The target was a bacterial dTTP/UTP pyrophosphatase: MRIILASKSPRRIELLRSLGLDIEICPADVDENIDEVTEKPHEAVTLLASRKAQAIAQKLCDPAALIIAADTLVYKDKTLLGKPRDEDEAFSMLRALSGDQHSVYTGICVAYGGKFAKKAVETAVFFRNLSDDEIENYVKSGEPMDKAGAYGIQGRACLFVKGIEGDYFNVVGLPLTELFEMIKESFGISYDQMI

The starting binder was a nanobody (VHH) of 120 residues: EVQLVESGGGLVQPGGSLRLSCAASGFTISSYDMAWFRQAPGKEREFVAESNIYGIALYGASVVGRFTMSRDDSKNTVYLQMNSLRAEDTAVYYCAAGKFGSDWNEADYWGQGTLVTVSS

Modelled complex:
Amino acid sequence: MRIILASKSPRRIELLRSLGLDIEICPADVDENIDEVTEKPHEAVTLLASRKAQAIAQKLCDPAALIIAADTLVYKDKTLLGKPRDEDEAFSMLRALSGDQHSVYTGICVAYGGKFAKKAVETAVFFRNLSDDEIENYVKSGEPMDKAGAYGIQGRACLFVKGIEGDYFNVVGLPLTELFEMIKESFGISYDQMI
Amino acid sequence: EVQLVESGGGLVQPGGSLRLSCAASGFTISSYDMAWFRQAPGKEREFVAESNIYGIALYGASVVGRFTMSRDDSKNTVYLQMNSLRAEDTAVYYCAAGKFGSDWNEADYWGQGTLVTVSS
């Protein structure tokens, strides 16, 4: 079975390969502008994931390929937080998350046989209080710059998180249980058939 | 007798939203795959979305990300939430019901349709 990941995220690549999948990486160049659509996080992430899956499905023209796409955003105080543009924005994002709860949303979209399935998955994340020095040192490490909400739970920011409610892998960037259940329920393809 | 009655169509501006409903009578949707199709003038009927008996939704390429299908078995009704509407979405939208795993060319029941017009 030909399995395509429409993402160049190292975290998503590692997660799928660690499960024994032989994946082909095919990043999509898509418009990430959602201004005209929604401020609702579940709609935003599924739209972005769907655009990636659509683009790759159109490019490959191979309905026998299973295409997996995902997009992750952080939601805090009615605001969607993507990747920071610069270090000042990364600091501001982490300050806003400090000492409080926020949500991580990941949208997944899978294409097979000319049909598309989509889902949004939410995980609540709780930060301890962060000092300005801690935030500054983390931002200077460079880790925040390619991550929604300016942090990655697998890296040094694991020291900022005092708890989560939901799927840890969703916070990493790919909700594995929900993804594989969706593939099986939507297309009748089990994990065992994918390895 | 068996009926599928669509509602919620109308005129909307590009970028706008509409929510379609399809109320079933004469049977219970819990035993059926439910679907939405659409047909623009002079074009073939196009698959839009389906929801199987387990509530899993699948979408056509032209609408995925923008449309969301849901079902409410307690109200014997299915819905199609249409966001980010485009002129290309202008069509008559039809509700259909079929046996699980059925070819939609052999669908058991079809509604009369509801017109959606997206003005450019």

The site combined a target strand with neighboring helices. In the nanobody's CDR2 loop, Glu50 formed a salt bridge with target Lys115, Ile56 lay against target Glu185 and Ser186, Leu58 reached both strand and helix, and Tyr59 paired its backbone with target Phe116. Framework residues added contacts, including hydrogen bonds to target Gln54 and Lys118. Numbering is sequential along each chain and follows no antibody scheme.

All structures and binding outcomes here were computed, not measured.

## Round 1: Ile56→Gln and Ser102→Thr

Together, Ile56→Gln in CDR2 and Ser102→Thr in CDR3 were computed to be strongly unfavorable. Gln56 still touched target Glu185 and gained a hydrogen bond to it, but gave up the isoleucine's contact with target Ser186. Binder Thr68 also lost its hydrogen bond to target Lys118. Position 102 made no lasting contact in either form, so Gln56 was the likelier cause, although neither mutation was tested alone.

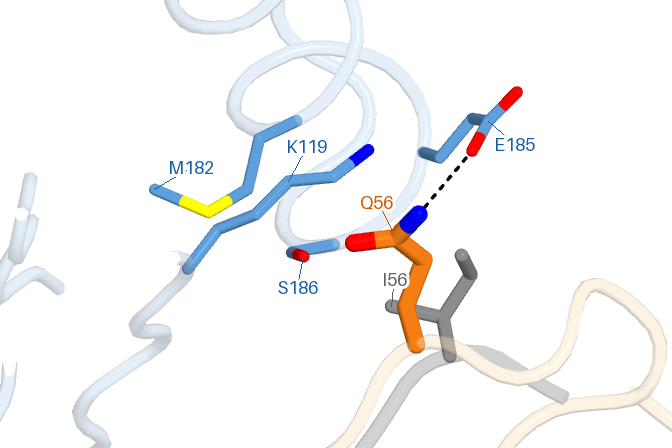
Ile56→Gln, with the old side chain in gray, the new one in orange, and target Lys119, Met182, Glu185 and Ser186 in blue. These views use one predicted model apiece and draw its polar contacts as dashes; the text counts only contacts that most of the models share.

## Round 2: Tyr59→Gln

The CDR2 mutation Tyr59→Gln was computed to be highly unfavorable. Besides its backbone bond to target Phe116, the tyrosine had rested against target Lys118, and without it no reliable complex could be modelled. An aromatic ring offers a broad face to a lysine's hydrocarbon stem, which flexible glutamine may have failed to replace.

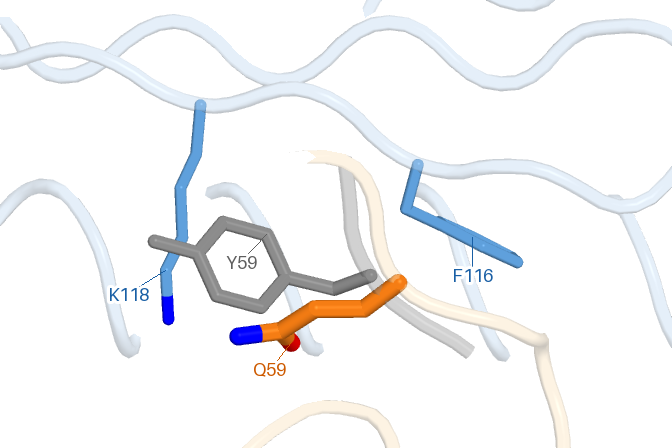
Tyr59→Gln beside target Phe116 and Lys118.

## Round 3: Glu50→Pro and Ile56→Met

Combining Glu50→Pro and Ile56→Met in CDR2 was computed to be very unfavorable. The parent had used these positions for the salt bridge to target Lys115 and for packing against target Glu185 and Ser186. The variant could not be placed with confidence. Proline may have distorted the backbone leading into the loop, but its effect could not be separated from methionine's.

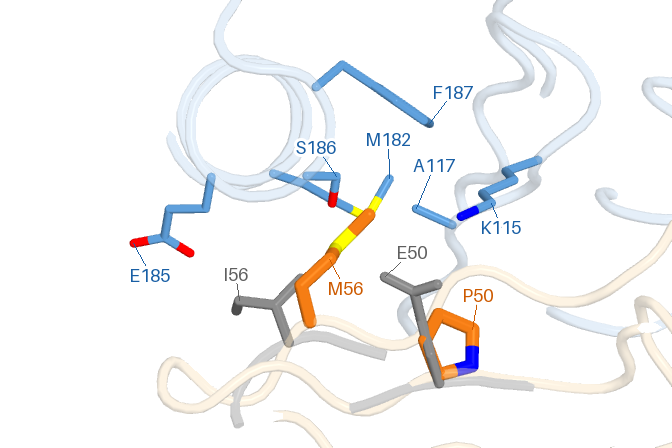
Glu50→Pro and Ile56→Met laid onto the parent's pose, with target residues including Lys115, Glu185 and Ser186.

## Round 4: Tyr54→Arg

Tyr54→Arg, in CDR2, was computed to be favorable, and the variant became the parent. The tyrosine had lacked a steady partner, whereas arginine lay against target Glu185, formed a salt bridge with it, and made a backbone hydrogen bond to target Lys119. A long, positive side chain plausibly suited the acidic helix.

The whole nanobody also shifted. Binder Asn52 gained a hydrogen bond to target Glu185, binder Ile56 reached target Met182, and binder Ala57 paired its backbone with target Lys118. Some contacts were traded away, including the salt bridge from binder Glu50 to target Lys115, so the benefit probably reflected the new arrangement as a whole.

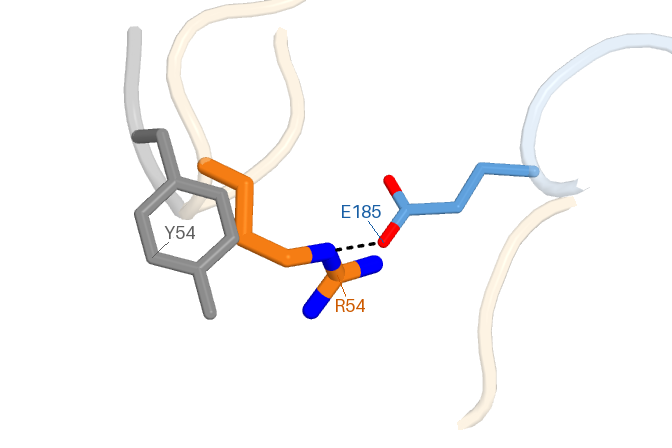
Tyr54→Arg near target Glu185, with the earlier binder laid onto the new pose.

## Round 5: Ala57→Thr

A favorable result was computed for Ala57→Thr in CDR2, and it joined Arg54 in the parent. Threonine kept the backbone hydrogen bond with target Lys118. The only new feature, binder Arg54 approaching the similarly charged target Lys119, did not explain the gain. Because beta-branched residues favor extended backbones, threonine may have steadied the existing pairing.

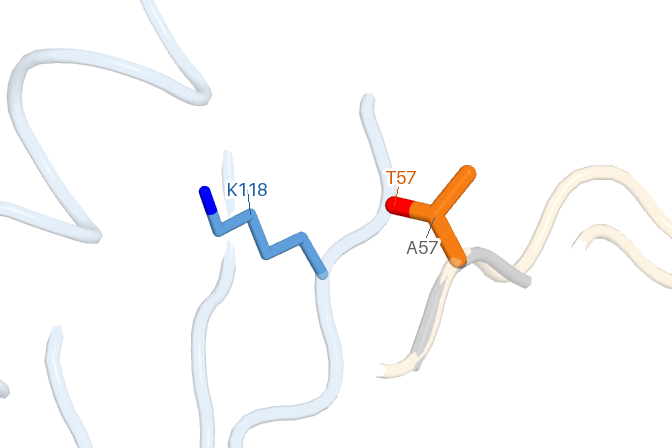
Ala57→Thr alongside target Lys118.

## Round 6: Leu58→His

Leu58→His, in CDR2, was computed to be unfavorable by a wide margin. Leucine had nestled against target Lys115, Ala117 and Phe187. Histidine exchanged the Phe187 contact for packing and a hydrogen bond with target Ser186, while binder Phe47 and Ala61 lost their packing against target Lys115 and Gly114, respectively. The rigid, polar ring seemed to fit poorly, disturbing more than its new bond repaid.

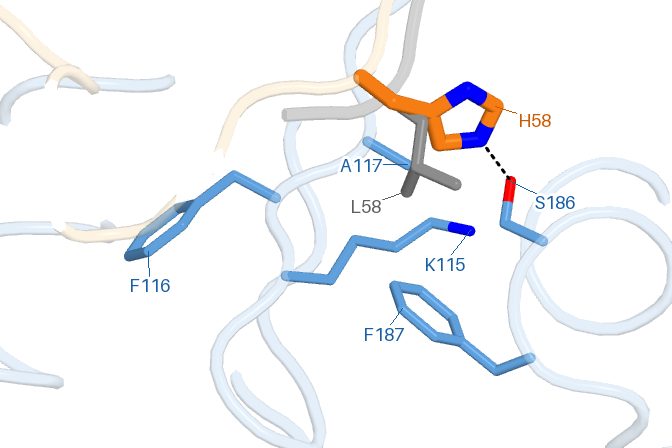
Leu58→His among target Lys115, Phe116, Ala117, Ser186 and Phe187.

## Round 7: Gly55→Val

The computed effect of Gly55→Val in CDR2 was strongly unfavorable. Glycine had only grazed target Lys118 and Lys119, and valine found no stable contact. Next door, binder Arg54 lost its backbone bond to target Lys119 and its salt bridge to target Glu181, although some contacts of the starting design returned. Glycine probably allowed a loop shape that positioned the arginine.

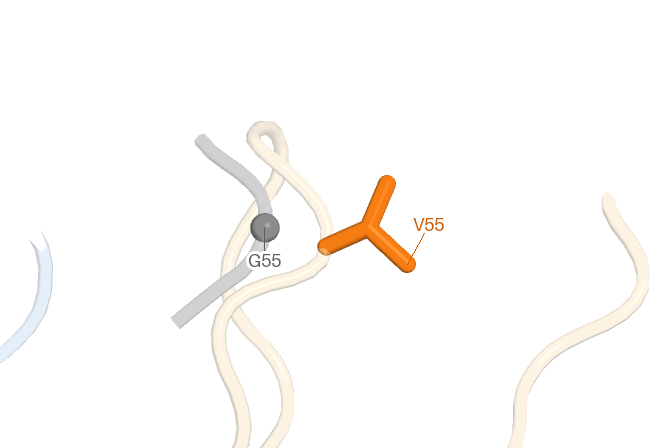
Gly55→Val, with the parent laid onto the new pose and no target residue near enough to draw.

## Round 8: Ile56→Phe

Ile56→Phe, in CDR2, was computed to be markedly unfavorable. Isoleucine had spanned target Lys119 on the strand and Met182 and Glu185 on the helix, while phenylalanine touched only the helix, at Glu181, Met182 and Glu185. Despite gains elsewhere, binder Arg54 again lost its links to target Lys119 and Glu181, suggesting that the larger ring had pushed the loop out of position.

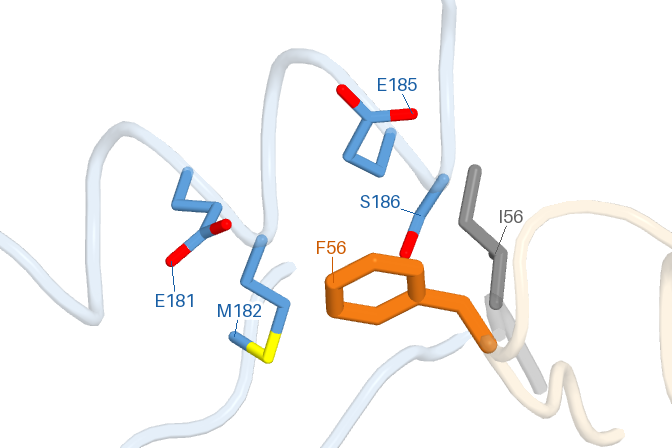
Ile56→Phe near target Glu181, Met182, Glu185 and Ser186, with the parent laid onto the new pose.

## Round 9: Tyr59→Asn

For Tyr59→Asn, the computed outcome was highly unfavorable. Asparagine preserved the backbone bond with target Phe116 and replaced the packing against target Lys118 with a hydrogen bond. Binder Thr57 also gained a bond to that lysine, while binder Leu58 lost touch with target Phe187. As with glutamine, a neutral amide appeared to be a poor substitute for the ring.

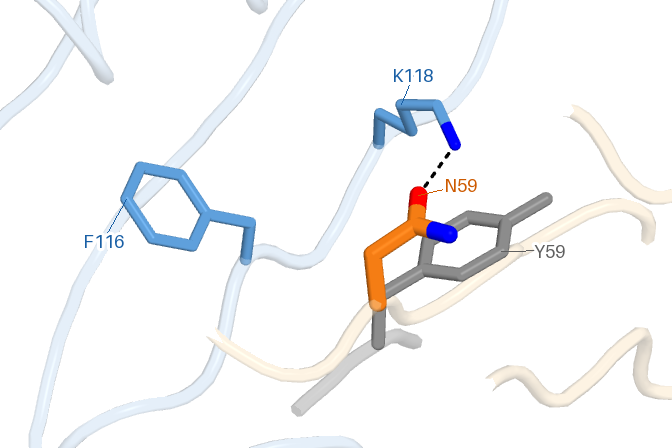
Tyr59→Asn next to target Phe116 and Lys118.

## Round 10: Gly55→Tyr

Gly55→Tyr was computed to be very unfavorable. Tyrosine made no consistent contact where glycine had brushed the target strand. The nanobody shifted, recovering some starting contacts, and its Arg54 let go of target Lys119 and Glu181. Since valine had caused the same losses with a quite different shape, the likely problem was the removal of glycine itself.

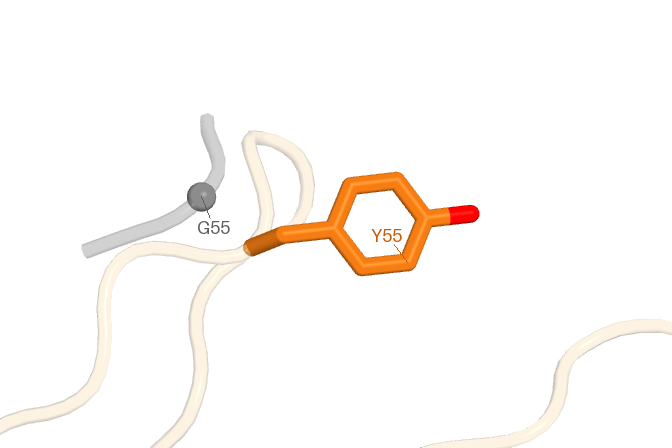
Gly55→Tyr, with the parent overlaid on the new pose and no target residue within drawing distance.

## Round 11: Tyr59→Gly

Removing a side chain through Tyr59→Gly was computed to be strongly unfavorable. The backbone bond with target Phe116 survived, but the ring's contact with target Lys118 disappeared, and new packing of binder Thr57 against that lysine did not compensate. Backbone pairing alone seemed insufficient here, and glycine may also have loosened the segment.

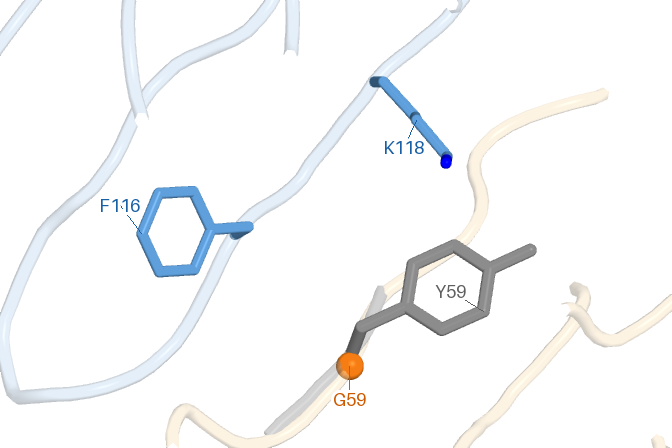
Tyr59→Gly with target Phe116 and Lys118.

## Round 12: Arg54→Tyr and Thr57→Pro

The pair Arg54→Tyr and Thr57→Pro was computed to be heavily unfavorable, and yielded no trustworthy binding geometry. In the parent, Arg54 had formed salt bridges with target Glu178, Glu181 and Glu185, and Thr57 had paired with the backbone of target Lys118. Tyrosine lacks the charge and proline lacks a backbone amide hydrogen, so either or both could have been responsible.

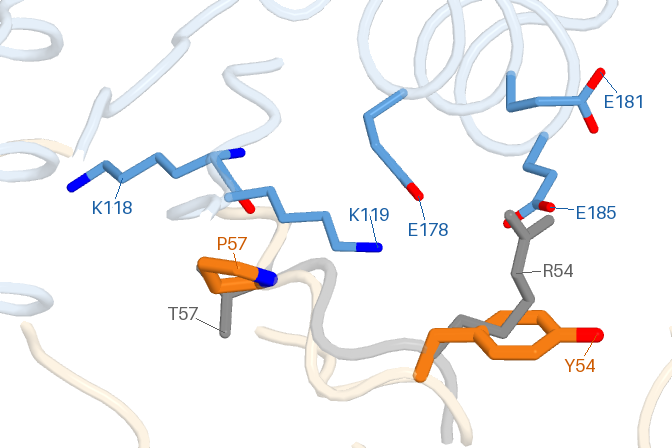
Arg54→Tyr and Thr57→Pro laid onto the parent's pose, with target Lys118, Lys119, Glu178, Glu181 and Glu185.

## Round 13: Ile56→Val and Leu58→Val

Ile56→Val and Leu58→Val were jointly computed to be favorable, and both passed into the parent. Val56 stayed against target Lys119 and Met182 but no longer reached Glu185. Val58 retained target Lys115 and Ala117 but not Phe187. These reduced contacts did not account for the improvement. Compact, beta-branched side chains may have let the segment settle along the target strand, though neither mutation could be credited alone.

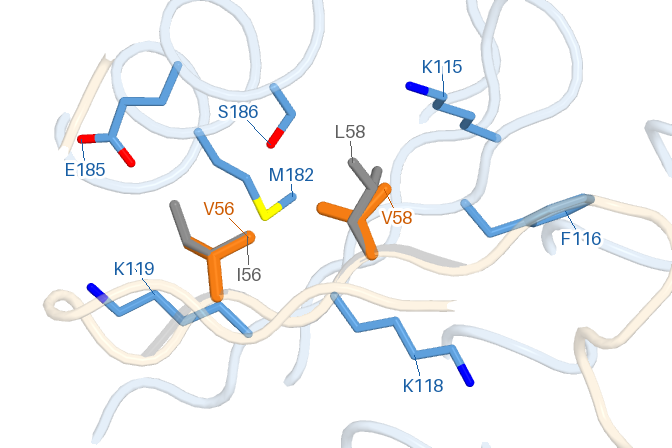
Ile56→Val and Leu58→Val among target residues including Lys115, Lys119, Met182 and Glu185.

## Round 14: Asn52→Trp and Tyr59→Arg

A strongly unfavorable outcome was computed for Asn52→Trp with Tyr59→Arg, both in CDR2, and no dependable complex emerged. Tryptophan put bulk where asparagine had hydrogen-bonded to target Glu185, and arginine put a positive charge where tyrosine had lain against target Lys118. Crowding and repulsion were both plausible, but could not be told apart.

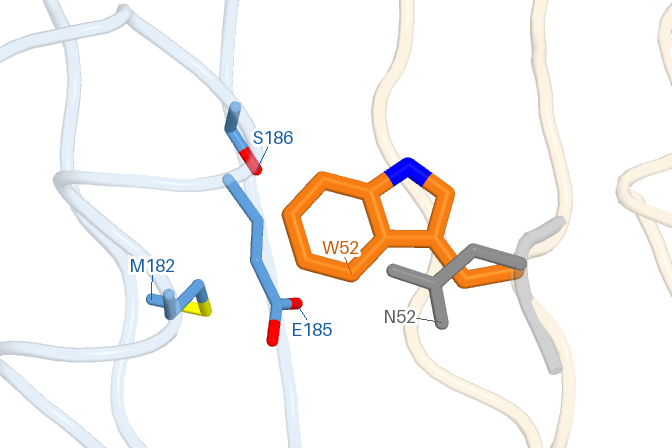
Asn52→Trp laid onto the parent's pose, near target Met182, Glu185 and Ser186.

## Round 15: Val58→Tyr

Val58→Tyr was computed to be highly unfavorable. Valine had fitted against target Lys115 and Ala117, whereas the tyrosine variant's placement was too uncertain to assign contacts. Taken with the histidine result, this suggested that position 58 had little room for a ring.

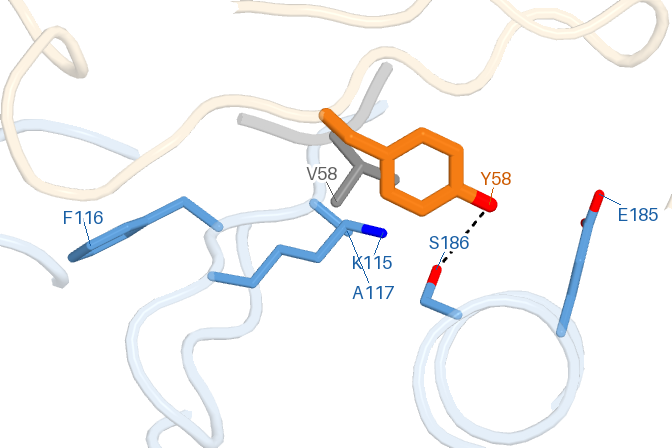
Val58→Tyr with target Lys115, Phe116, Ala117, Glu185 and Ser186.

## Round 16: Tyr59→Glu

Tyr59→Glu was computed to be roughly neutral, so the parent kept its tyrosine. Glutamate maintained the backbone bond with target Phe116 and swapped packing against target Lys118 for a salt bridge. Similarly shaped glutamine had fared badly, albeit in an earlier parent, which suggested that the negative charge made up for the missing ring.

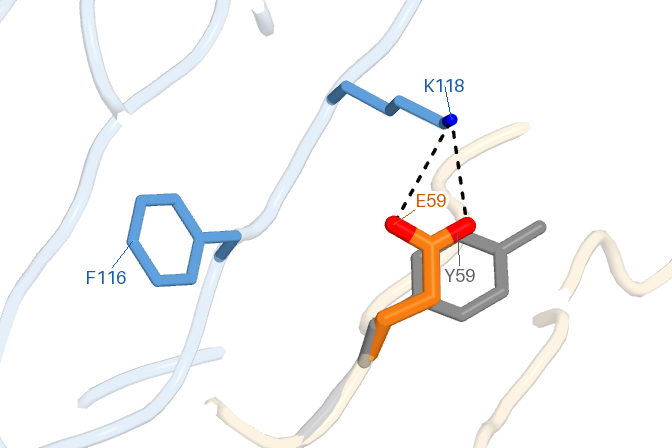
Tyr59→Glu near target Phe116 and Lys118.

## Round 17: Lys99→Gln

In CDR3, Lys99→Gln was computed to make little difference and was not carried forward. Neither residue engaged the target steadily, which probably explained why removing the charge mattered so little.

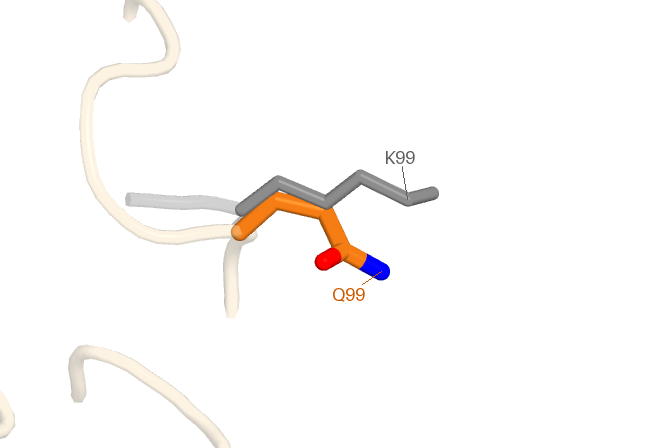
Lys99→Gln, with no target residue close enough to appear.

## The resulting design

The best design was the parent established in round 13, carrying Tyr54→Arg, Ile56→Val, Ala57→Thr and Leu58→Val: EVQLVESGGGLVQPGGSLRLSCAASGFTISSYDMAWFRQAPGKEREFVAESNIRGVTVYGASVVGRFTMSRDDSKNTVYLQMNSLRAEDTAVYYCAAGKFGSDWNEADYWGQGTLVTVSS

It was computed to be far more favorable than the starting nanobody, and its interface was predicted with confidence.

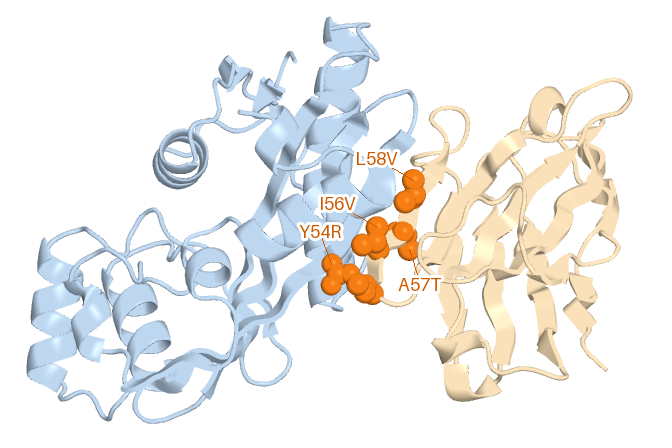
The whole final complex, with the target in pale blue, the binder in pale orange, and side chains that differ from the start as orange spheres.

The predictions favored a binder whose CDR2 ran along the target strand while reaching the acidic helix. Binder positions 57 and 59 paired their backbones with target Lys118 and Phe116, with threonine preferred over alanine at 57. Toward the helix, positive Arg54 met target Glu178 and Glu185, and binder Asn52 added a hydrogen bond to Glu185. Binder Phe47, Ala61, Val64 and Phe100 supplied further contacts but were never varied.

The remaining computed preferences were glycine at 55, compact aliphatic side chains at 56 and 58, and a residue at 59 that engaged target Lys118 through either an aromatic face or a negative charge. The choices to avoid were valine or tyrosine at 55, rings at 56 or 58, and neutral amides or glycine at 59. Prolines at 50 or 57, tryptophan at 52, glutamine or methionine at 56 and arginine at 59 were also suspect, though each was seen only in combination. At this site, an added hydrogen bond did not improve predicted binding when it took the place of well-fitted packing at 56, 58 or 59.